Side-chain swaps in a minibinder against a bacterial PIN domain protein

The surface that the binder covered on this bacterial PIN domain-containing protein was built from helices and their connecting loops. It mixed aromatic and aliphatic side chains with arginines, acidic residues and exposed backbone. The binder was a 93-residue miniprotein that met it with three helices.

Target sequence: MILLDTHVLVWLTKGLDMLGAQARQLADEALGKNELAVSAITFWEVEMLIQRGRIDLMQSTTAWRQTLLDQGLMEMPIAGDLGIRASALSDFHRDPADRFITMTALHYSAQLVTADERILGWPGTLLRHDARQ

Starting binder: GKAERAREWYRPAWEFLLEIFAQAIRQTKEQIVAAHAAGHGDGSPEVKRLKAELRALQASYKISQRLEKEYVENATDDDQDDFNKKHGDLANQ

Folding the sequences together gives this model.
Amino acid sequence: MILLDTHVLVWLTKGLDMLGAQARQLADEALGKNELAVSAITFWEVEMLIQRGRIDLMQSTTAWRQTLLDQGLMEMPIAGDLGIRASALSDFHRDPADRFITMTALHYSAQLVTADERILGWPGTLLRHDARQ
Amino acid sequence: GKAERAREWYRPAWEFLLEIFAQAIRQTKEQIVAAHAAGHGDGSPEVKRLKAELRALQASYKISQRLEKEYVENATDDDQDDFNKKHGDLANQ
Repeated sequence: MILLDTHVLVWLTKGLDMLGAQARQLADEALGKNELAVSAITFWEVEMLIQRGRIDLMQSTTAWRQTLLDQGLMEMPIAGDLGIRASALSDFHRDPADRFITMTALHYSAQLVTADERILGWPGTLLRHDARQ
Repeated sequence: GKAERAREWYRPAWEFLLEIFAQAIRQTKEQIVAAHAAGHGDGSPEVKRLKAELRALQASYKISQRLEKEYVENATDDDQDDFNKKHGDLANQ
């Protein structure tokens, strides 16, 4: 399973050059196997970015989400004990979305694709791929 | 300043997560009521599993409330700089 950070999903769907060739190949291969996923919090983050004028999808977040799910993207739920485990992340930065996305990756033993250097450099055990490569 | 903008992001993010846990708590309580109505007692495997899930959800809610207060109140300029870096290329679309 490949789990995408929020910015990676946006890069992938917009075809942005920020997304590295290996990350794109990982995502495309996982999508073909129904193994490409995001956290439910990702769509909340996208909606907040739109409301703050940070991005424009040229459609509603609801329609955008449904299109992606119809293409085979999986949306992983927030597990019941995730708040306990997310609070236990030591040396991890304070962004709650990042904490829950990281704990989702750990919960499902997924590889997290992200360009966030604090996640990539976190000393804990996490399968991860730099989204820029 | 920058710390104030980080708080404006962190607060609604934590409130969203708290609502997710609150909704799951309500649904799990309803499932326990339904299991009792179907004749499953407190010693049944189904009710034991649901009560264990309820305890985990309630603990996650409580911890998330504490973290919301701590991280919103203690947000820093570094938190906002990280937010801007993470989302900067998205904002320049």

All structures and effects on binding were computed, not measured, and reflect a prediction model's assessment of the interface. Each mutant was made from the best design so far, the incumbent, and compared with it. Swap positions always refer to the binder.

Mutant 1. L to P at position 57 was predicted to boost binding and was kept. In helix 2, the leucine had rested against target G80, which the proline only grazed. Binder F16 gained contact with target I78, while binder A91 lost its backbone hydrogen bond to target R54. Proline usually strains a helix, and these contacts did not readily explain the gain.

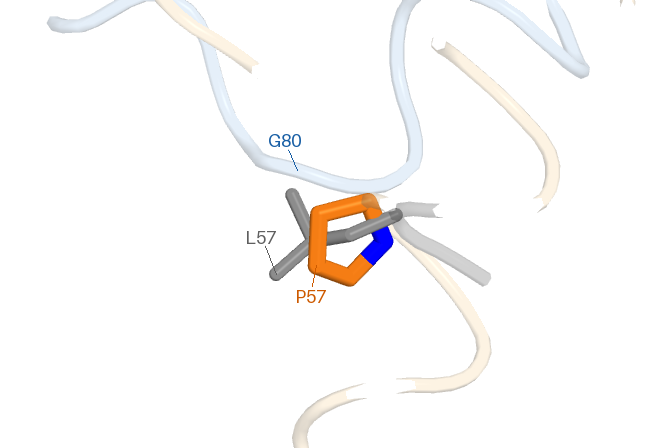
L to P at position 57 beside target G80, with the old side chain gray, the new one orange and the target blue. These views use one predicted model apiece and draw its polar contacts as dashes; a bond that most other predictions lack is treated as absent in the text.

Mutant 2. Y to R at position 71, with D to W at position 79, was strongly disfavored by the calculation. Y71 had lain against target R94 and R99, hydrogen-bonding to the latter, and D79 had formed a salt bridge with R94. The mutant could not be placed reliably. Adding positive charge and removing negative charge beside these arginines probably hurt, though the swaps were not tested separately.

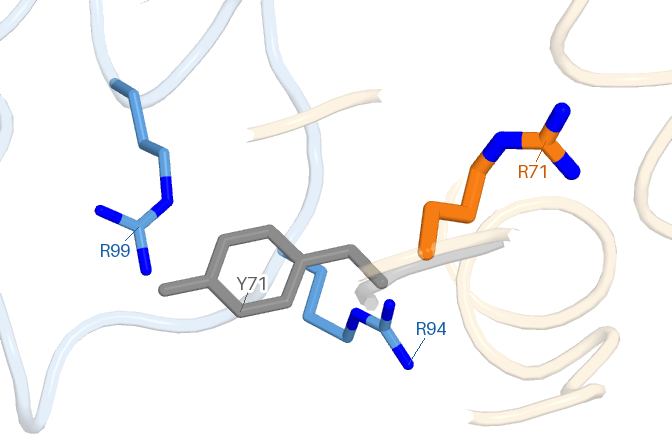
Y to R at position 71, with target R94 and R99.

Mutant 3. I to S at position 20 and L to M at position 67 gave a better predicted binder, which became the incumbent. Serine preserved the isoleucine's contact with target I78. Methionine met target S87, as leucine had, and its longer, flexible chain also reached target R99. Elsewhere, binder D79 settled against target R94 and binder L90 left target V10. Neither swap could be credited alone.

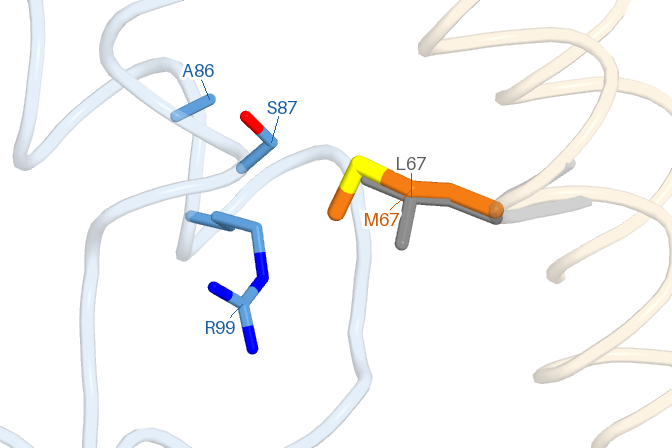
L to M at position 67, with target A86, S87 and R99.

Mutant 4. With Y to N at position 10 and D to R at position 82, the modelled interface deteriorated sharply. The tyrosine had spanned target R94, D95 and P96, whereas the smaller asparagine reached only P96. The new arginine bonded to target H93 and D116, but replaced a salt bridge to target R118 with a close pairing of positive charges. Lost aromatic packing, repulsion or both may have been responsible.

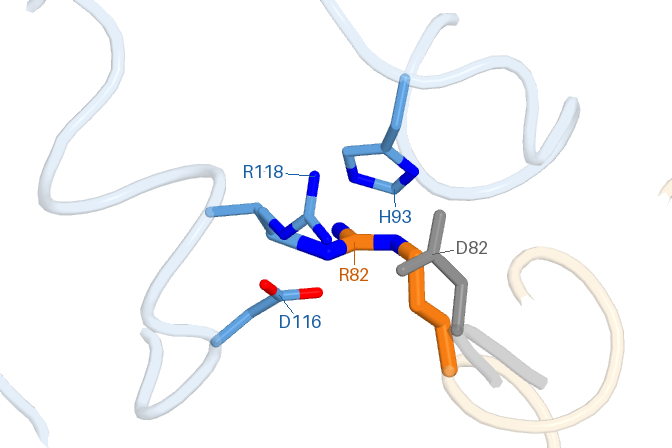
D to R at position 82, with target H93, D116 and R118.

Mutant 5. F to D at position 21 was predicted to diminish binding greatly. This helix 1 ring had nestled among target I78, G80, G83 and F100. The model found no trustworthy binding arrangement for the mutant, plausibly because burying a small, charged side chain in a nonpolar hollow is costly.

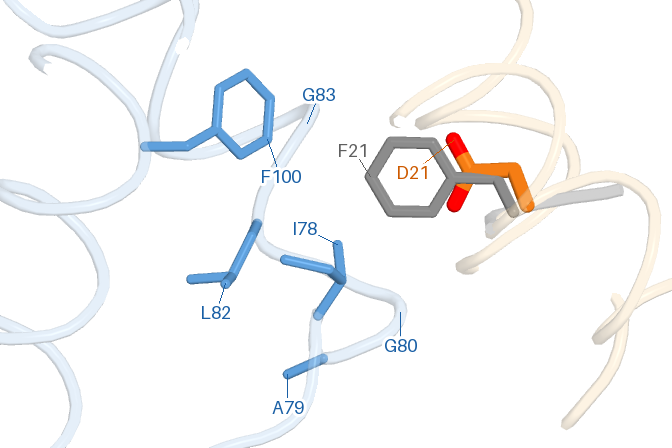
F to D at position 21, overlaid on the incumbent's pose, with target I78, G80, G83 and F100.

Mutant 6. Y in place of F at position 21 made a far poorer predicted binder. Tyrosine retained the ring's contacts and added hydrogen bonds to the backbone of target A79 and G83. However, binder S20, M67 and D79 lost their packing against target I78, R99 and R94, respectively. Accommodating the hydroxyl may have shifted the binder at a cost that the new bonds could not repay.

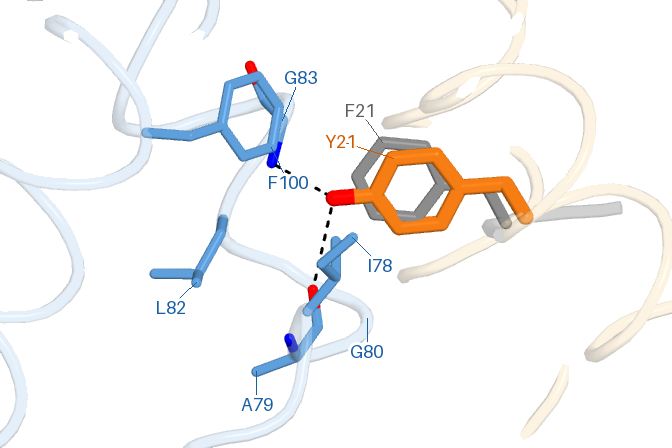
F to Y at position 21, with target I78, A79, G83 and F100.

Mutant 7. M to Q at position 67 left predicted binding about the same, so methionine stayed. It had packed against target S87 and R99, while the similarly sized but polar glutamine merely brushed target A86 and R99. The methionine's contacts therefore seemed dispensable.

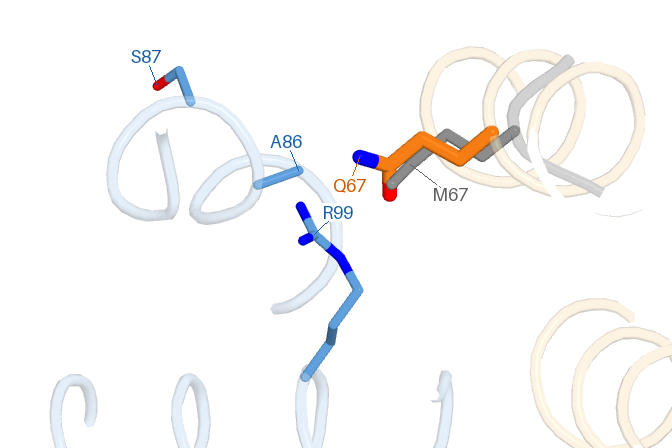
M to Q at position 67, with target A86, S87 and R99.

Mutant 8. W to Y at position 9, together with P to L at position 57, was computed to be favorable, and both were carried forward. Tryptophan had leaned on target M48, L49 and R52. Tyrosine lay against target W44, M48 and D95, hydrogen-bonding to that aspartate. The restored leucine touched target A79 as well as G80. Since leucine had ranked below proline in mutant 1, tyrosine was the likelier contributor, although the pairing left this unproven.

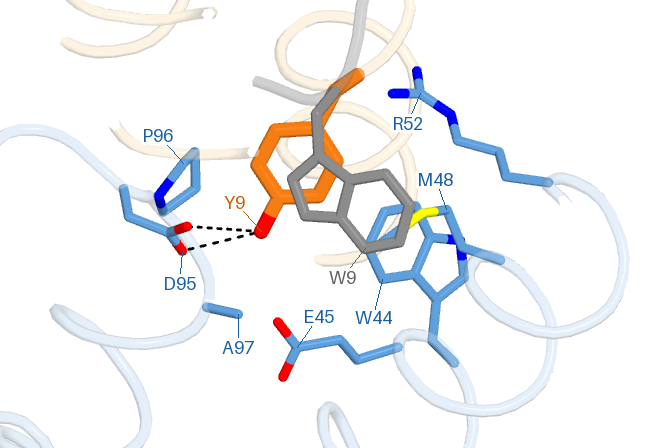
W to Y at position 9, with target W44, M48, R52 and D95.

Mutant 9. The pair P to K at position 12 and F to D at position 83 was disfavored by the calculation. Lysine loosened the proline's contact with target W44. In helix 3, F83 had covered target M48 and R52, whereas aspartate formed a salt bridge with R52 but sat near the like charge of target D95. Binder Y9 also lost its hold on target M48 and D95. These costs apparently outweighed the new bridge.

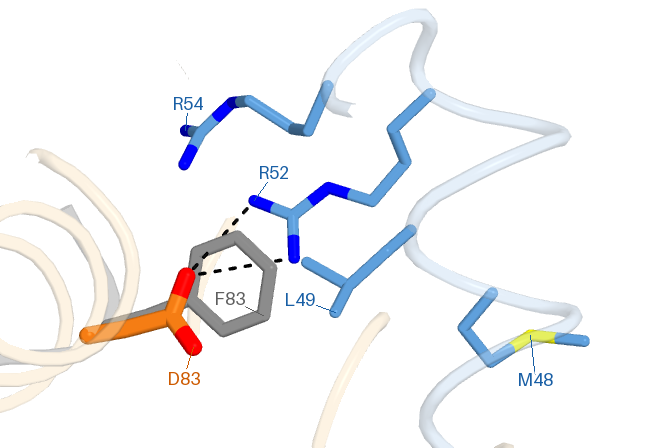
F to D at position 83, with target M48, L49, R52 and R54.

Mutant 10. W to F at position 14 improved the modelled interface greatly, giving a new incumbent. Tryptophan had touched target P96 and F100, and phenylalanine kept only P96. Meanwhile, binder Y71 gained packing on target P96 and a hydrogen bond to the backbone of target R94, and binder D79 drew against that arginine. The smaller ring may have let its neighbors seat more closely around this target loop.

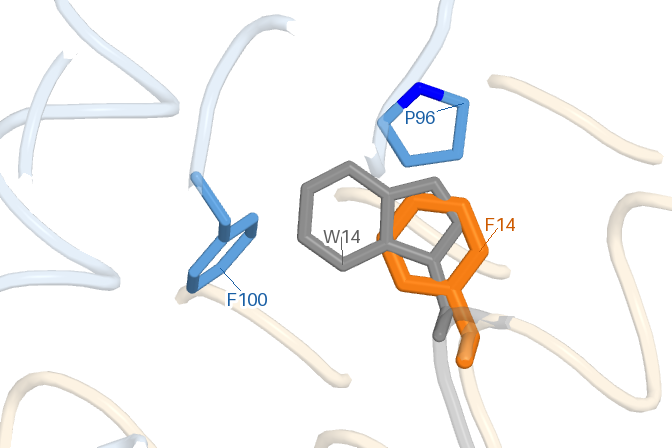
W to F at position 14, with target P96 and F100.

Mutant 11. Y to R at position 9 was predicted to diminish binding. Tyrosine had fitted against target W44, M48, D95 and P96, with a hydrogen bond to D95. Arginine retained only M48 and formed no salt bridge with the aspartate, and binder K86 lost its own bridge to that residue. The site appeared to suit a ring better than a flexible positive chain.

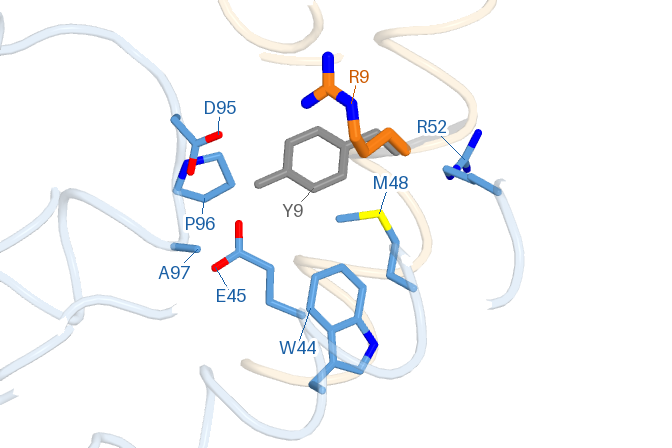
Y to R at position 9, with target W44, M48, D95 and P96.

Mutant 12. A to R at position 56 was computed to be neutral and was not retained. Alanine had contacted target G80 and D81. Arginine touched only D81, without forming the salt bridge that their opposite charges might suggest.

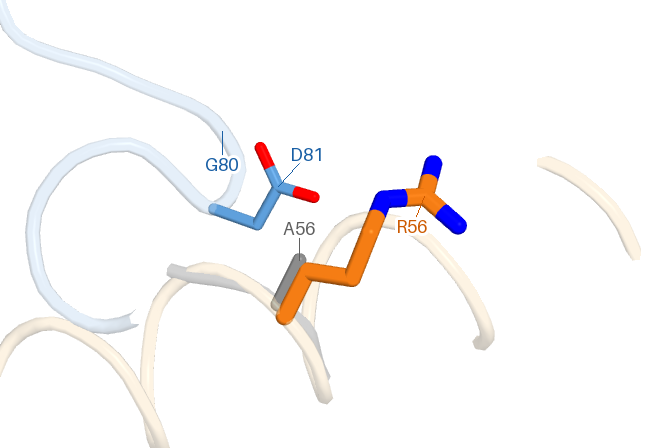
A to R at position 56, with target G80 and D81.

Mutant 13. K to I at position 86, combined with L to Y at position 90, was computed to be highly unfavorable. The lysine had formed salt bridges with target E45, D95 and D98, which the uncharged isoleucine gave up for packing against target R118. Tyrosine kept the leucine's contact with target H7 but exchanged target V10 and I55 for W11 and L49. Depriving the acidic cluster of its partner was a likely cause, though the bulkier ring may have contributed.

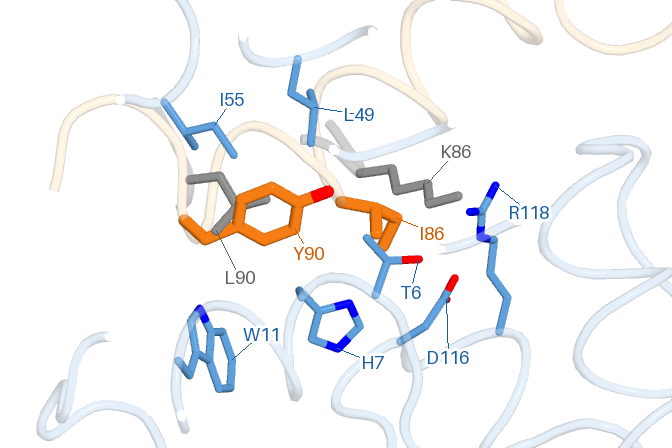
L to Y at position 90 and K to I at position 86, with target H7, W11, L49, I55 and R118.

Mutant 14. R to D at position 5 made little difference to the calculation, and the incumbent stood. Both side chains only skimmed target R52, presumably too lightly for a charge reversal to matter.

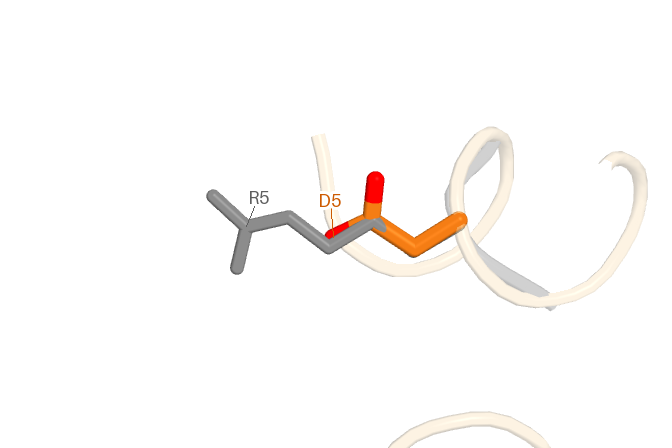
R to D at position 5, with no target residue near enough to draw.

Mutant 15. After A to L at position 56, the modelled interface was about as good as before, and alanine remained. Leucine, like arginine earlier, kept contact with target D81 and lost target G80. This position seemed tolerant of both bulk and positive charge.

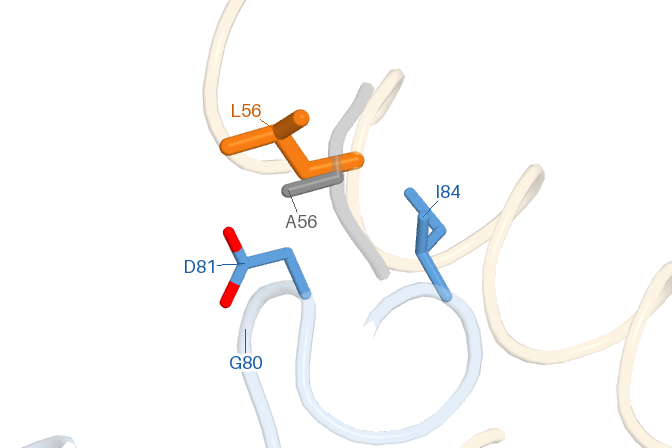
A to L at position 56, with target G80, D81 and I84.

Mutant 16. P to K at position 12, this time alone, was neither favored nor disfavored by the calculation, so proline stayed. Its packing against target W44 dwindled to a glancing touch with lysine. This pointed to the aspartate at position 83 as the main liability in mutant 9, although the incumbent had changed in between.

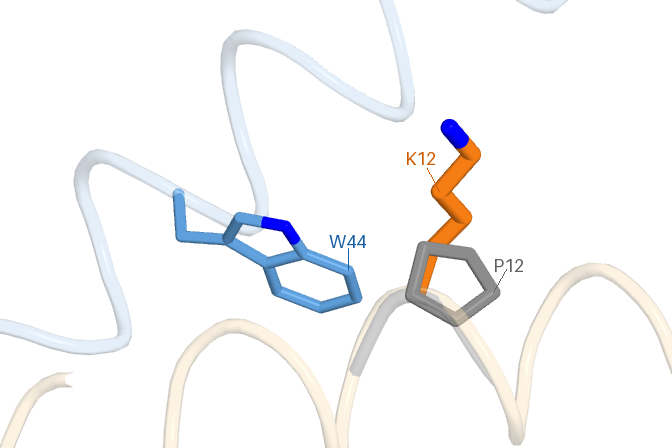
P to K at position 12, with target W44.

Mutant 17. G to A at position 88 gave a comparable predicted binder and was not adopted. Glycine had scarcely reached target R54, and alanine made no consistent target contact, so little appeared to be at stake.

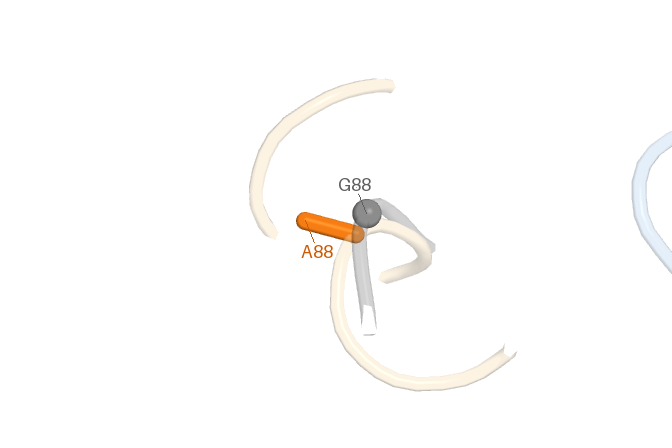
G to A at position 88, with no target residue near enough to draw.

The best design overall was mutant 10, a far better predicted binder than the start. It carried W to Y at position 9, W to F at position 14, I to S at position 20 and L to M at position 67, with position 57 back at leucine.

Final binder: GKAERAREYYRPAFEFLLESFAQAIRQTKEQIVAAHAAGHGDGSPEVKRLKAELRALQASYKISQRMEKEYVENATDDDQDDFNKKHGDLANQ

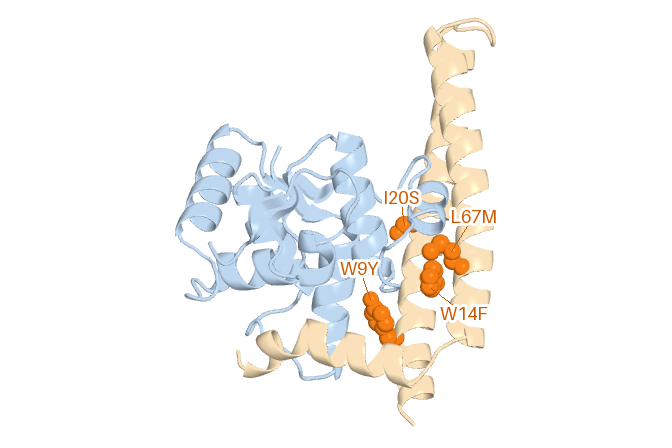
The final complex, with the target pale blue, the binder pale orange and the side chains that differ from the start as orange spheres.

Against this target, the predictions favored closely fitted rings on binder helix 1: phenylalanine at 21 beside target I78 and F100, phenylalanine rather than tryptophan at 14 against target P96, and tyrosine at 9 bonding to target D95. Paired swaps suggested, less firmly, keeping binder Y10, Y71, F83 and L90 for packing. They also supported matched charges, with binder D79 and D82 facing target R94 and R118, and binder K86 facing the acidic cluster.

The calculations disfavored an acid or an added hydroxyl at 21, arginine at 9 and, probably, an acid at 83 or positive charges beside the target's arginines at 71 and 82. Binder positions 5, 12, 56, 67 and 88 tolerated the single swaps tried there with little predicted effect.